# Side-chain edits to a minibinder against a bacterial DUF5655 protein

The site on this bacterial DUF5655 domain-containing protein posed a mixed chemical problem: a binder had to satisfy the backbone of an exposed strand edge while fitting a surface where arginines and glutamates lay among nonpolar side chains. All structures and binding effects described here were computed, not measured in a laboratory.

Target sequence: MRSIVEYLERVQILIKELSRVEIERYEEQVLSEERGNLRIRLRFFDNSLLEISEAIHIMKETFTWLSYRYHYQNPDGSIIFRYDNTPHHPDVDTYPDHKHVGESVINAARPGIEKVLSEVKEHIKSKG

Starting binder sequence: GERVFKRTFLKDLVEKVKELGDPALAKKVLNYIADDDEDSAMGLANIAVTLFDVAKKLGNEKLKEVVKEVLKERNEEVRKYVKEKLKQNGFDLD

Predicted starting complex, target first:
């Protein structure tokens, strides 16, 4: 089964393959073979910002995200989207998992880092 | 930038806490992670859940008190976040 270090290395590959992005923060905390924390802050060439935060626990050979926050914003700081599992929205069907789109909250399962990166790339592409 | 890439290995300290239930080591790990920003709260909650689980398995209430002590130094938003994550995992902070 996969370990935290193995997962973190796979994330590093995804991030290192990005073009035209500045890595403003990349922090990993390896707590054990089965627990870790991850904090990434990416500045894209259009000055939009993506923050990736995860608190991970491998339970019974499966990965569980105790906490995650994938927050994407315009250069002025206004939100474009955010996925998180903070239990503030009991009305959504995917509770505690949800997505913010501007001021709205909608149903969403955890997308994972790869899908979030794809969504950011599509947003940037749609502006040009 | 190389100065923004940081991997911190706390495994040996956490393992000793899990083996011994040592409150001083637990406090050291918590203080290394603790801060007042939202993302630090996520990491802090991860280890707090671990310490409450260890406290339950060892019958060691001192580990719970250490978590409370560290959280007193955090802002209200961090304390509420960690409290809620503990609750989601079947633990009460108070």
């Amino acid at each position: 089964m996969r370990s935290i270090v193995e997962y973190l290395e796979r994330v590093q590959i995804l991030i290192k393959e990005l073009s035209r992005v500045e890595i403003e923060r990349y922090e990993e905390q390896v707590l054990s073979e089965e627990r870790g924390n991850l904090r990434i802050r990416l500045r894209f060439f259009d000055n939009s910002l993506l923050e990736i935060s995860e608190a991970i626990h491998i339970m019974k050979e499966t990965f569980t995200w105790l906490s995650y926050r994938y927050h994407y914003q315009n250069p002025d700081g206004s939100i474009i989207f955010r996925y998180d599992n903070t239990p503030h929205h009991p009305d959504v069907d995917t509770y505690p998992d949800h997505k913010h789109v501007g001021e709205s909250v909608i149903n969403a399962a955890r997308p994972g880092i790869e899908k979030v990166l794809s969504e950011v790339k599509e947003h940037i592409k749609s502006k040009g | 930038g190389e100065r923004v890439f940081k991997r911190t290995f706390l495994k040996d300290l956490v393992e000793k806490v899990k083996e011994l239930g040592d409150p001083a080591l637990a406090k050291k790990v918590l203080n290394y992670i603790a801060d007042d920003d939202e993302d630090s709260a996520m990491g802090l909650a991860n280890i707090a859940v671990t310490l409450f689980d260890v406290a339950k398995k060892l019958g060691n209430e001192k580990l719970k008190e250490v978590v409370k002590e560290v959280l007193k130094e955090r802002n209200e938003e961090v304390r509420k976040y960690v409290k809620e994550k503990l609750k989601q995992n079947g633990f009460d902070l108070d």

The 94-residue binder paired its short strand with the target's edge and laid a helix across the adjoining sheet. Each step edited the baseline, the best design up to that point.

## 1. D37Y

Binder loop residue D37 formed a salt bridge with target R39. Binding with D37Y was predicted to hold, and the baseline stayed. Tyrosine only grazed target R25, and binder D39 and S40 lost contacts with target R39, suggesting that these interactions were dispensable here.

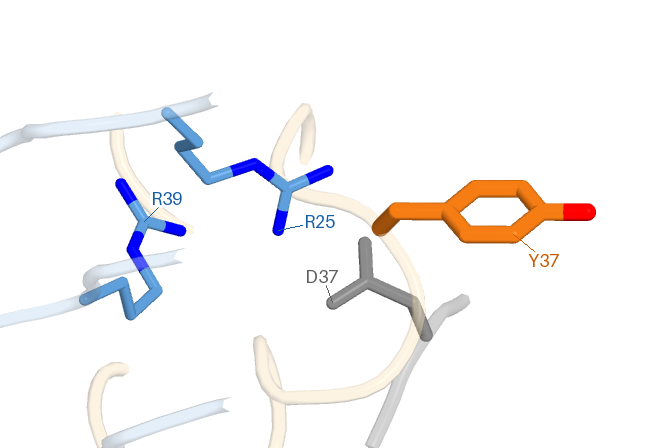
D37Y near target R25 and R39, with the old side chain gray, the new one orange and target residues blue. Dashes in these pictures mark polar contacts in a single prediction; the discussion ignores those that don't recur across predictions.

## 2. V4H+R7K+V14A+M42R

Binder V4 made a backbone hydrogen bond to target Y26, R7 salt-bridged target E28, V14 touched target L31, and M42 rested against target S53 and S67–R69. With all four edits present, the binder's hold was expected to loosen sharply. No reliable pose emerged. Arginine beside target R69 may have been repelled, but no edit was isolated.

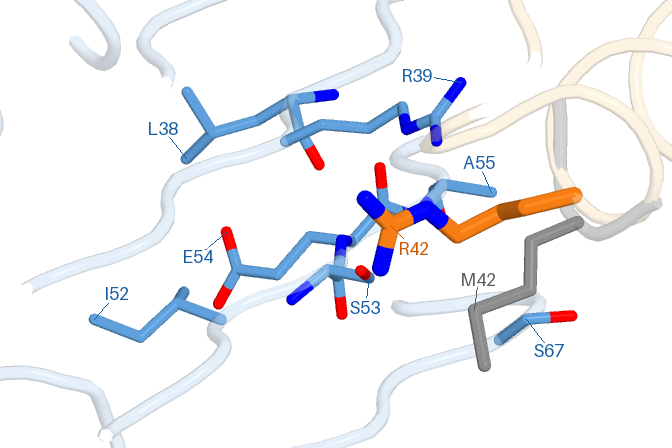
M42R overlaid on the baseline pose, near target R39, S53 and S67.

## 3. F5I

Binder F5, in the loop before the strand, lay against target I23 and Y26. For F5I, the predicted trend in binding was flat. Isoleucine kept target Y26 and exchanged I23 for Q12, so a branched aliphatic group apparently sufficed.

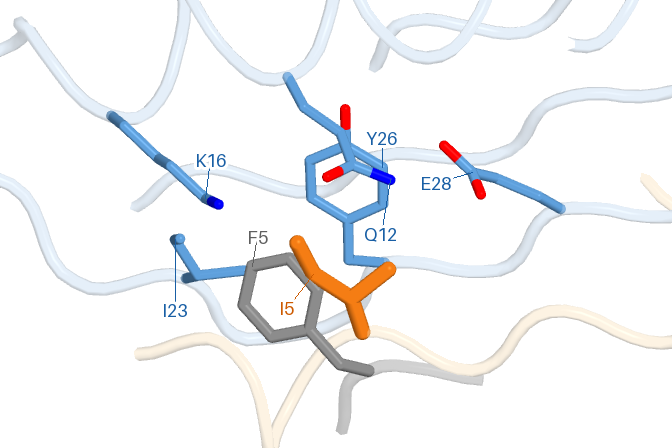
F5I near target Q12, I23 and Y26.

## 4. F5Q

This edit placed a polar amide where binder F5 met target I23 and Y26. Binding with F5Q was predicted to stay level. Glutamine retained only target Y26, implying that the ring's contact with I23 had contributed little.

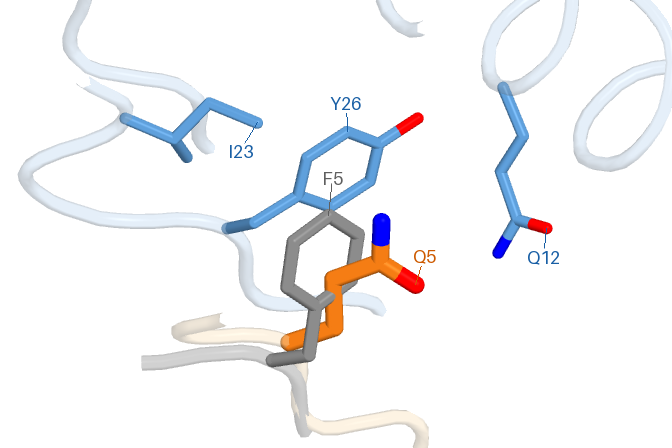
F5Q beside target Q12, I23 and Y26.

## 5. T8Y+K11L+K85T+Q88Y

Binder T8 and K11 bonded to the target's strand backbone, and K11 also salt-bridged target E33. In a later helix, K85 bonded to the backbone of target L66 and N85, and Q88 touched target P87. With these edits, the modelled hold remained about the same, and none was kept.

The strand bonds survived, as main-chain bonds can when side chains change. Binder Y8 reached target Q29 and Y88 kept target P87, possibly offsetting the loss of both lysines' polar contacts.

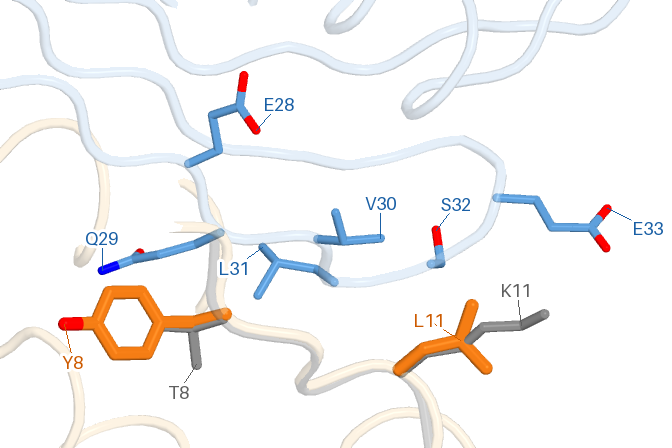
K11L and T8Y along target E28–E33.

## 6. M42F

Binder M42, on the helix crossing the sheet, contacted target S53, S67, Y68 and R69. Predicted binding moved neither up nor down with M42F. Phenylalanine met the same residues, apparently serving as an equivalent nonpolar cover, although binder S40 lost its hydrogen bond to target R39.

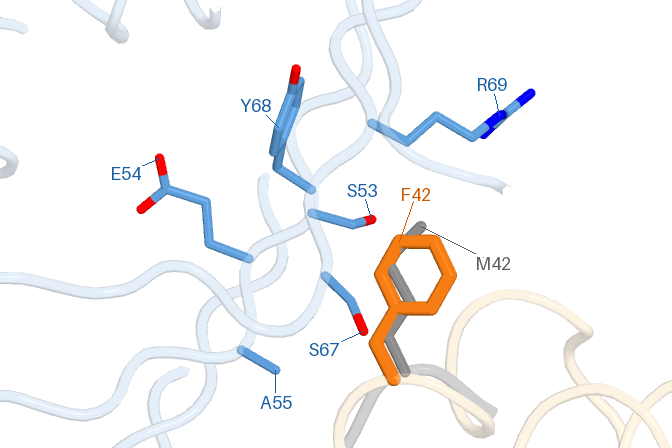
M42F against target S53, S67, Y68 and R69.

## 7. F5W

Tryptophan replaced binder F5 against target I23 and Y26. Binding with F5W was predicted to improve, and this became the baseline. The indole kept both contacts and reached Q12 and K16 on a target helix. It probably covered more of the groove between helix and strand than isoleucine or glutamine had.

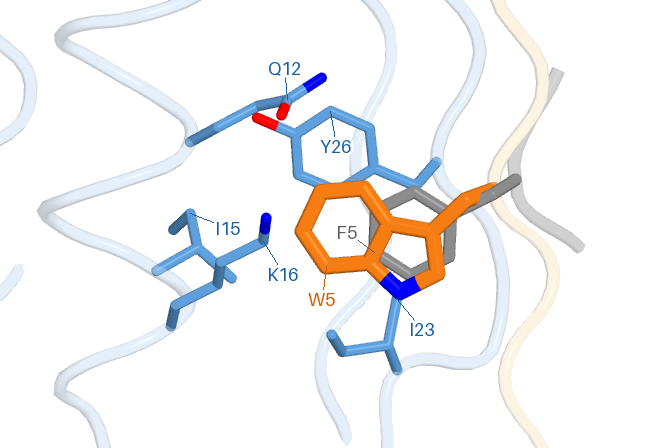
F5W among target Q12, I15, K16, I23 and Y26.

## 8. K80E

Binder helix residue K80 had no persistent target contact. With K80E present, the hold was expected to remain as it was. Glutamate also stayed clear of the target, which probably explained why reversing the charge mattered so little.

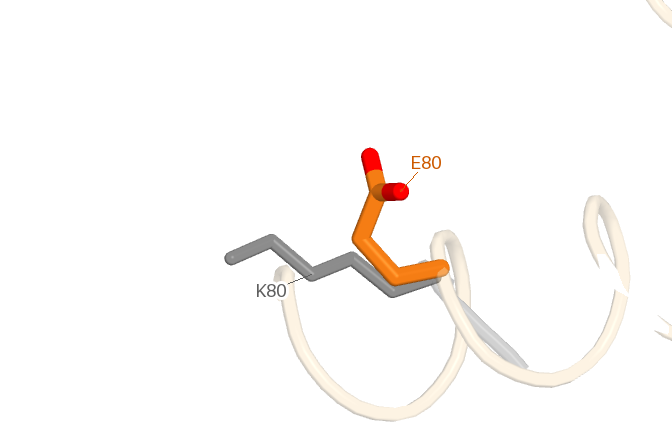
K80E, with no target residue close enough to draw.

## 9. G1Y+E2R+M42H+Y81N

Binder G1 made no lasting contact, E2 brushed target I23, M42 covered target S53 and S67–R69, and Y81 hydrogen-bonded to target S67. The predicted direction of binding was downward.

Binder H42 gained a bond to target S67 but lost Y68, while Y1, R2 and N81 had no steady contacts. Asparagine was probably too short to replace tyrosine, though the loss could not be assigned to one edit.

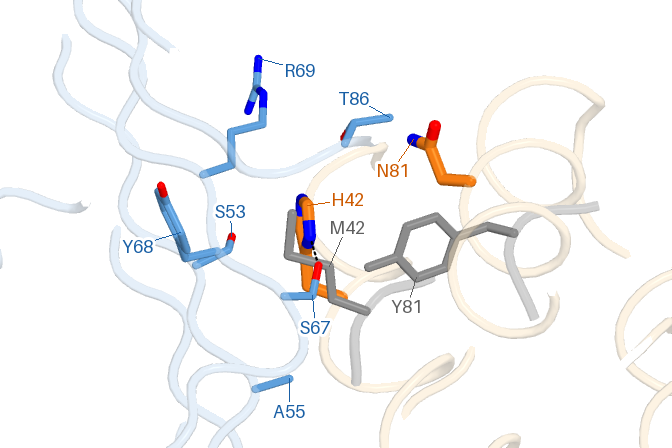
M42H and Y81N near target S53, S67 and R69.

## 10. D35E

Binder loop residue D35 only skimmed target R25. Binding with D35E was predicted to worsen greatly, and no dependable pose was found. The contacts did not explain such a cost for one added methylene; the loop's shape may have depended on aspartate.

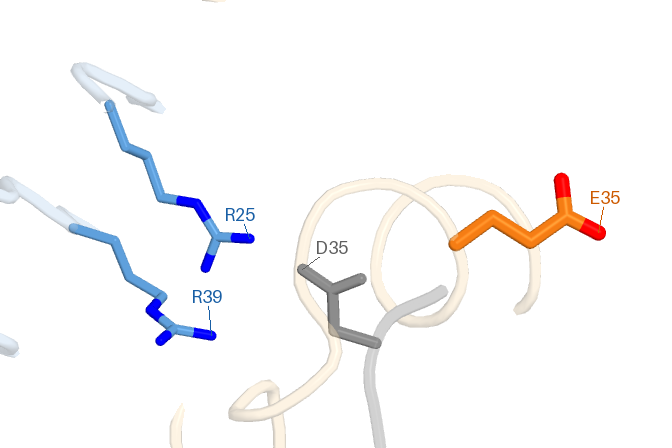
D35E overlaid on the baseline pose, near target R25 and R39.

## 11. V14R

Binder V14, in the first helix, lightly touched target L31. With V14R present, the modelled hold loosened drastically, leaving no credible pose. A long, charged side chain probably suited neither this leucine nor the binder's own packing around it.

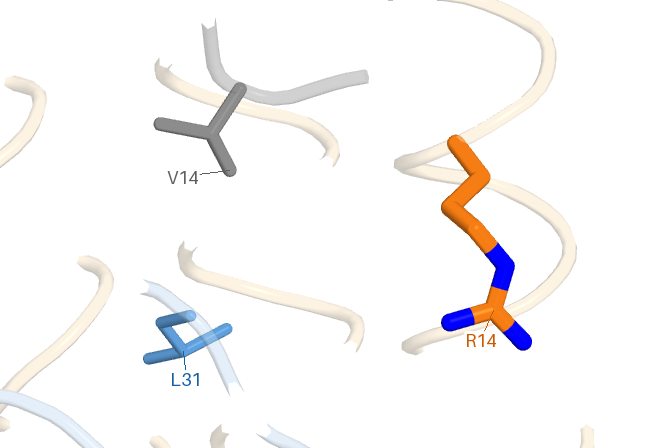
V14R overlaid on the baseline pose, beside target L31.

## 12. N46K

Binder helix residue N46 lay against target L31 and A55 and hydrogen-bonded to R35, N37 and the backbone of G36 and I56. For N46K, predicted binding fell steeply, and the complex could not be placed reliably. The compact amide could both donate and accept hydrogen bonds, whereas lysine could only donate and would have brought positive charge near target R35.

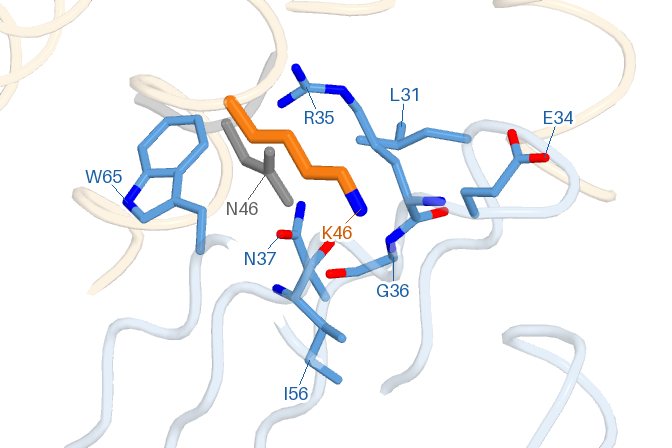
N46K overlaid on the baseline pose, near target R35, G36, N37 and I56.

## 13. I33F

Binder loop residue I33 rested on target Q29. Binding with I33F was predicted to worsen. Phenylalanine kept that contact, but binder S40, G43 and N46 lost hydrogen bonds to target R39, N37 and I56, respectively. The larger ring may have nudged the neighboring helix.

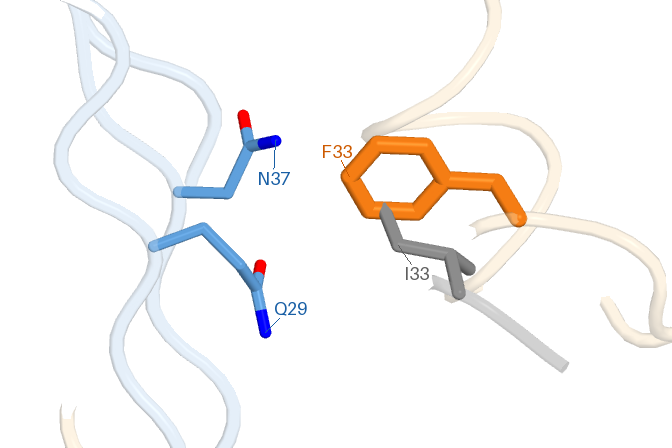
I33F near target Q29 and N37.

## 14. Y81P

Binder Y81 reached from its helix to hydrogen-bond with target S67. With Y81P present, the hold was expected to weaken severely, and no pose was convincing. Proline could not supply that bond and, lacking a backbone NH, probably also distorted the helix.

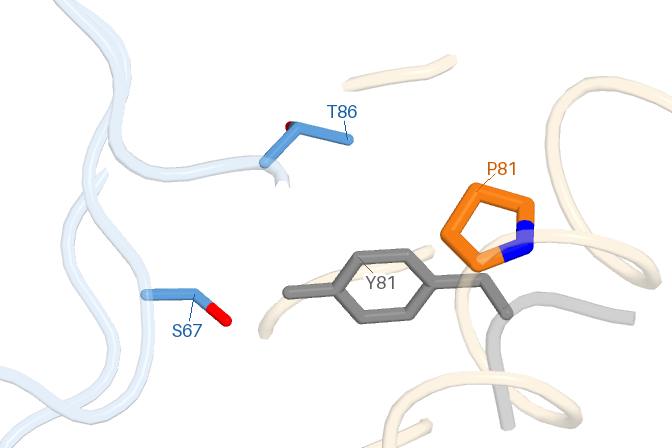
Y81P near target S67 and T86.

## 15. R7Y+D39V+A45P+I47F

Binder R7 salt-bridged target E28, D39 paired with target R39 and R69, A45 had no stable contact, and I47 touched target L31. The predicted trend was steeply downward, without a trustworthy pose. The edits removed complementary charges and put proline within a helix; either could have been responsible, as could the added bulk at position 47.

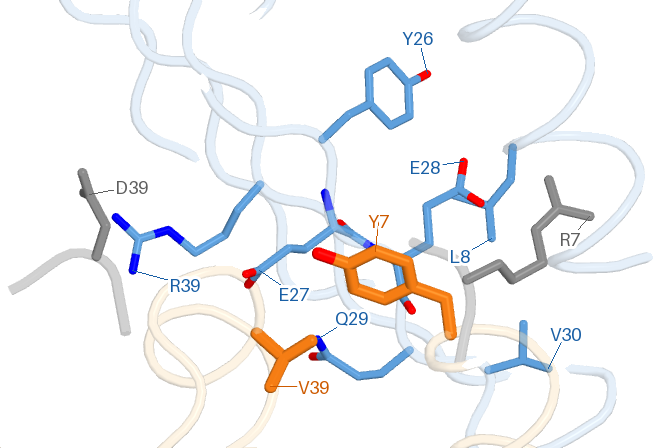
R7Y and D39V overlaid on the baseline pose, near target E28, V30 and R39.

## 16. M42Y

Tyrosine replaced binder M42 over target S53 and S67–R69. Binding with M42Y was predicted to decline. The same neighbors remained, and binder S40 lost its bond to target R39, but both had also been true of the tolerated phenylalanine. The added hydroxyl may have been poorly accommodated, though the contacts did not settle this.

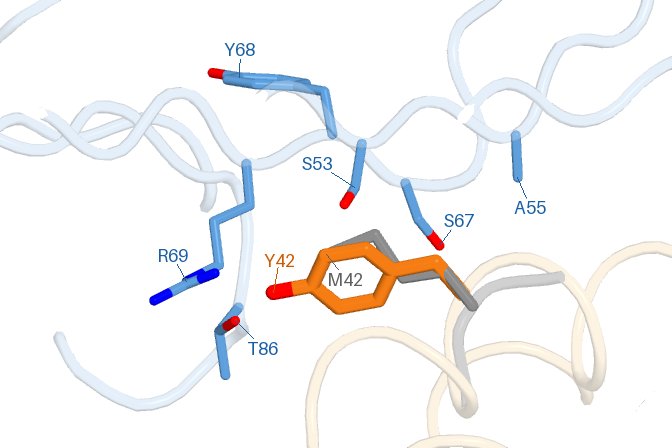
M42Y against target S53, S67, Y68 and R69.

## 17. K11S

Binder K11, near the start of the first helix, bonded to the backbone of target V30, touched S32 and salt-bridged E33. With K11S present, the modelled hold tightened, and the edit joined F5W in the baseline.

Serine gave up the salt bridge, kept the backbone bond and settled against target V30 and L31. Its small size may have allowed a closer fit, which the bulkier leucine had not shown in step 5.

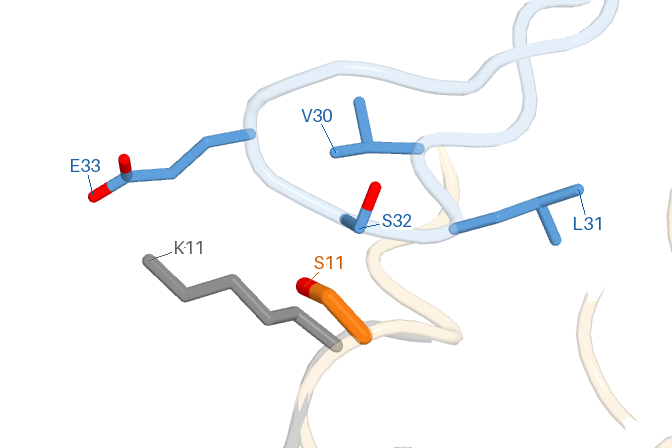
K11S beside target V30, L31, S32 and E33.

## 18. W5F+M42P+G43I+Y81H

Binder W5 filled the groove at target Q12, K16, I23 and Y26, and M42 covered target S53 and S67–R69. Binder G43 bonded through its backbone to target N37, and Y81 bonded to target S67. The predicted direction of binding was upward, and all four edits entered the baseline.

Binder F5 now reached everything tryptophan had, P42 kept target S53 and S67, and H81 preserved the S67 bond. Binder I43 kept its backbone bond and added packing against target N37 and R39. Binder D35 gained a salt bridge to target R39, and D37 and D39 to target R25, while S11 lost its packing.

Proline may have been tolerated because it lay near the helix's beginning. The added packing and charge pairing plausibly helped, but no single edit could be credited.

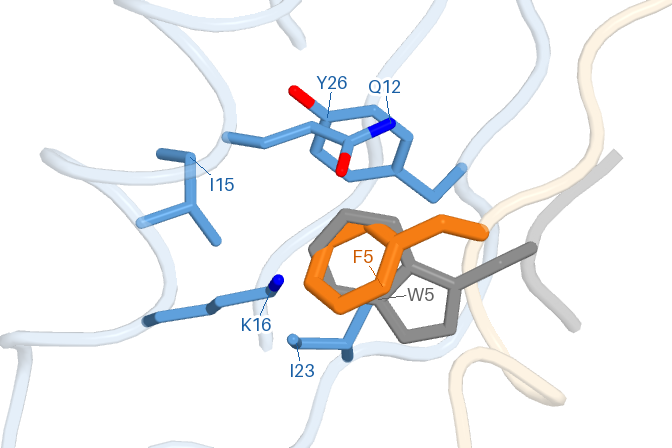
W5F among target Q12, I15, K16, I23 and Y26.

## 19. F9I

Binder strand residue F9 contacted target V5 and V30. Binding with F9I was predicted to worsen, so the baseline stayed. Isoleucine kept target V30 but lost V5, suggesting that the ring's reach was needed to span this nonpolar patch.

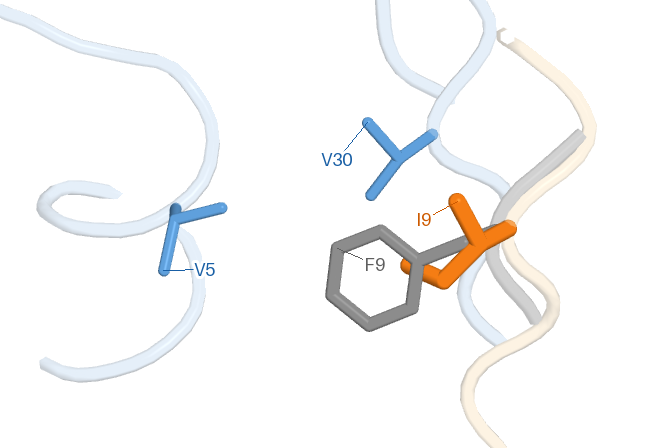
F9I near target V5 and V30.

## The final design and the site's preferences

The best design came from step 18 and carried K11S+M42P+G43I+Y81H, with position 5 back at phenylalanine. Its predicted binding was far better than that of the start, with a confidently modelled interface.

Final binder sequence: GERVFKRTFLSDLVEKVKELGDPALAKKVLNYIADDDEDSAPILANIAVTLFDVAKKLGNEKLKEVVKEVLKERNEEVRKHVKEKLKQNGFDLD

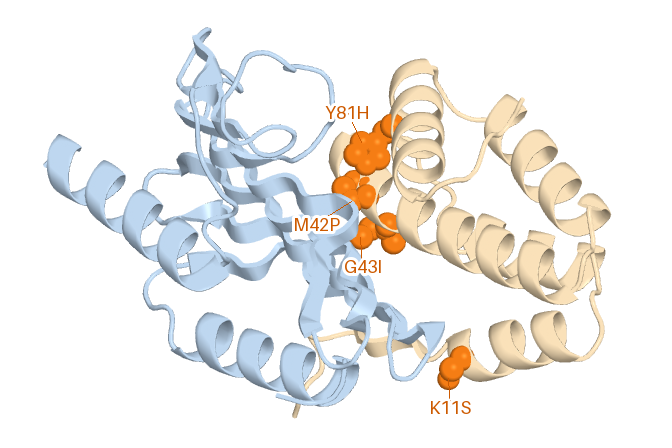
The final complex, with the target pale blue, the binder pale orange and side chains differing from the start as orange spheres.

The predictions favored backbone pairing of binder residues 6–11 with target Y26, E28 and V30. Around it, they favored an aromatic ring at binder position 5 in the groove, phenylalanine at 9 over target V5 and V30, and a small serine at 11. Binder R7 complemented target E9 and E28.

Across the sheet, the favored arrangement had binder N46 bonded to target G36 and N37, and acidic residues at 35 and 37–39 facing target R25, R39 and R69, although D37 had been replaceable early on. It also had nonpolar side chains at 42 and 43, and tyrosine or histidine at 81 bonding to target S67.

The predictions disfavored long cationic side chains at binder positions 14 and 46, phenylalanine at 33, glutamate at 35, tyrosine at 42, isoleucine at 9 and proline at 81.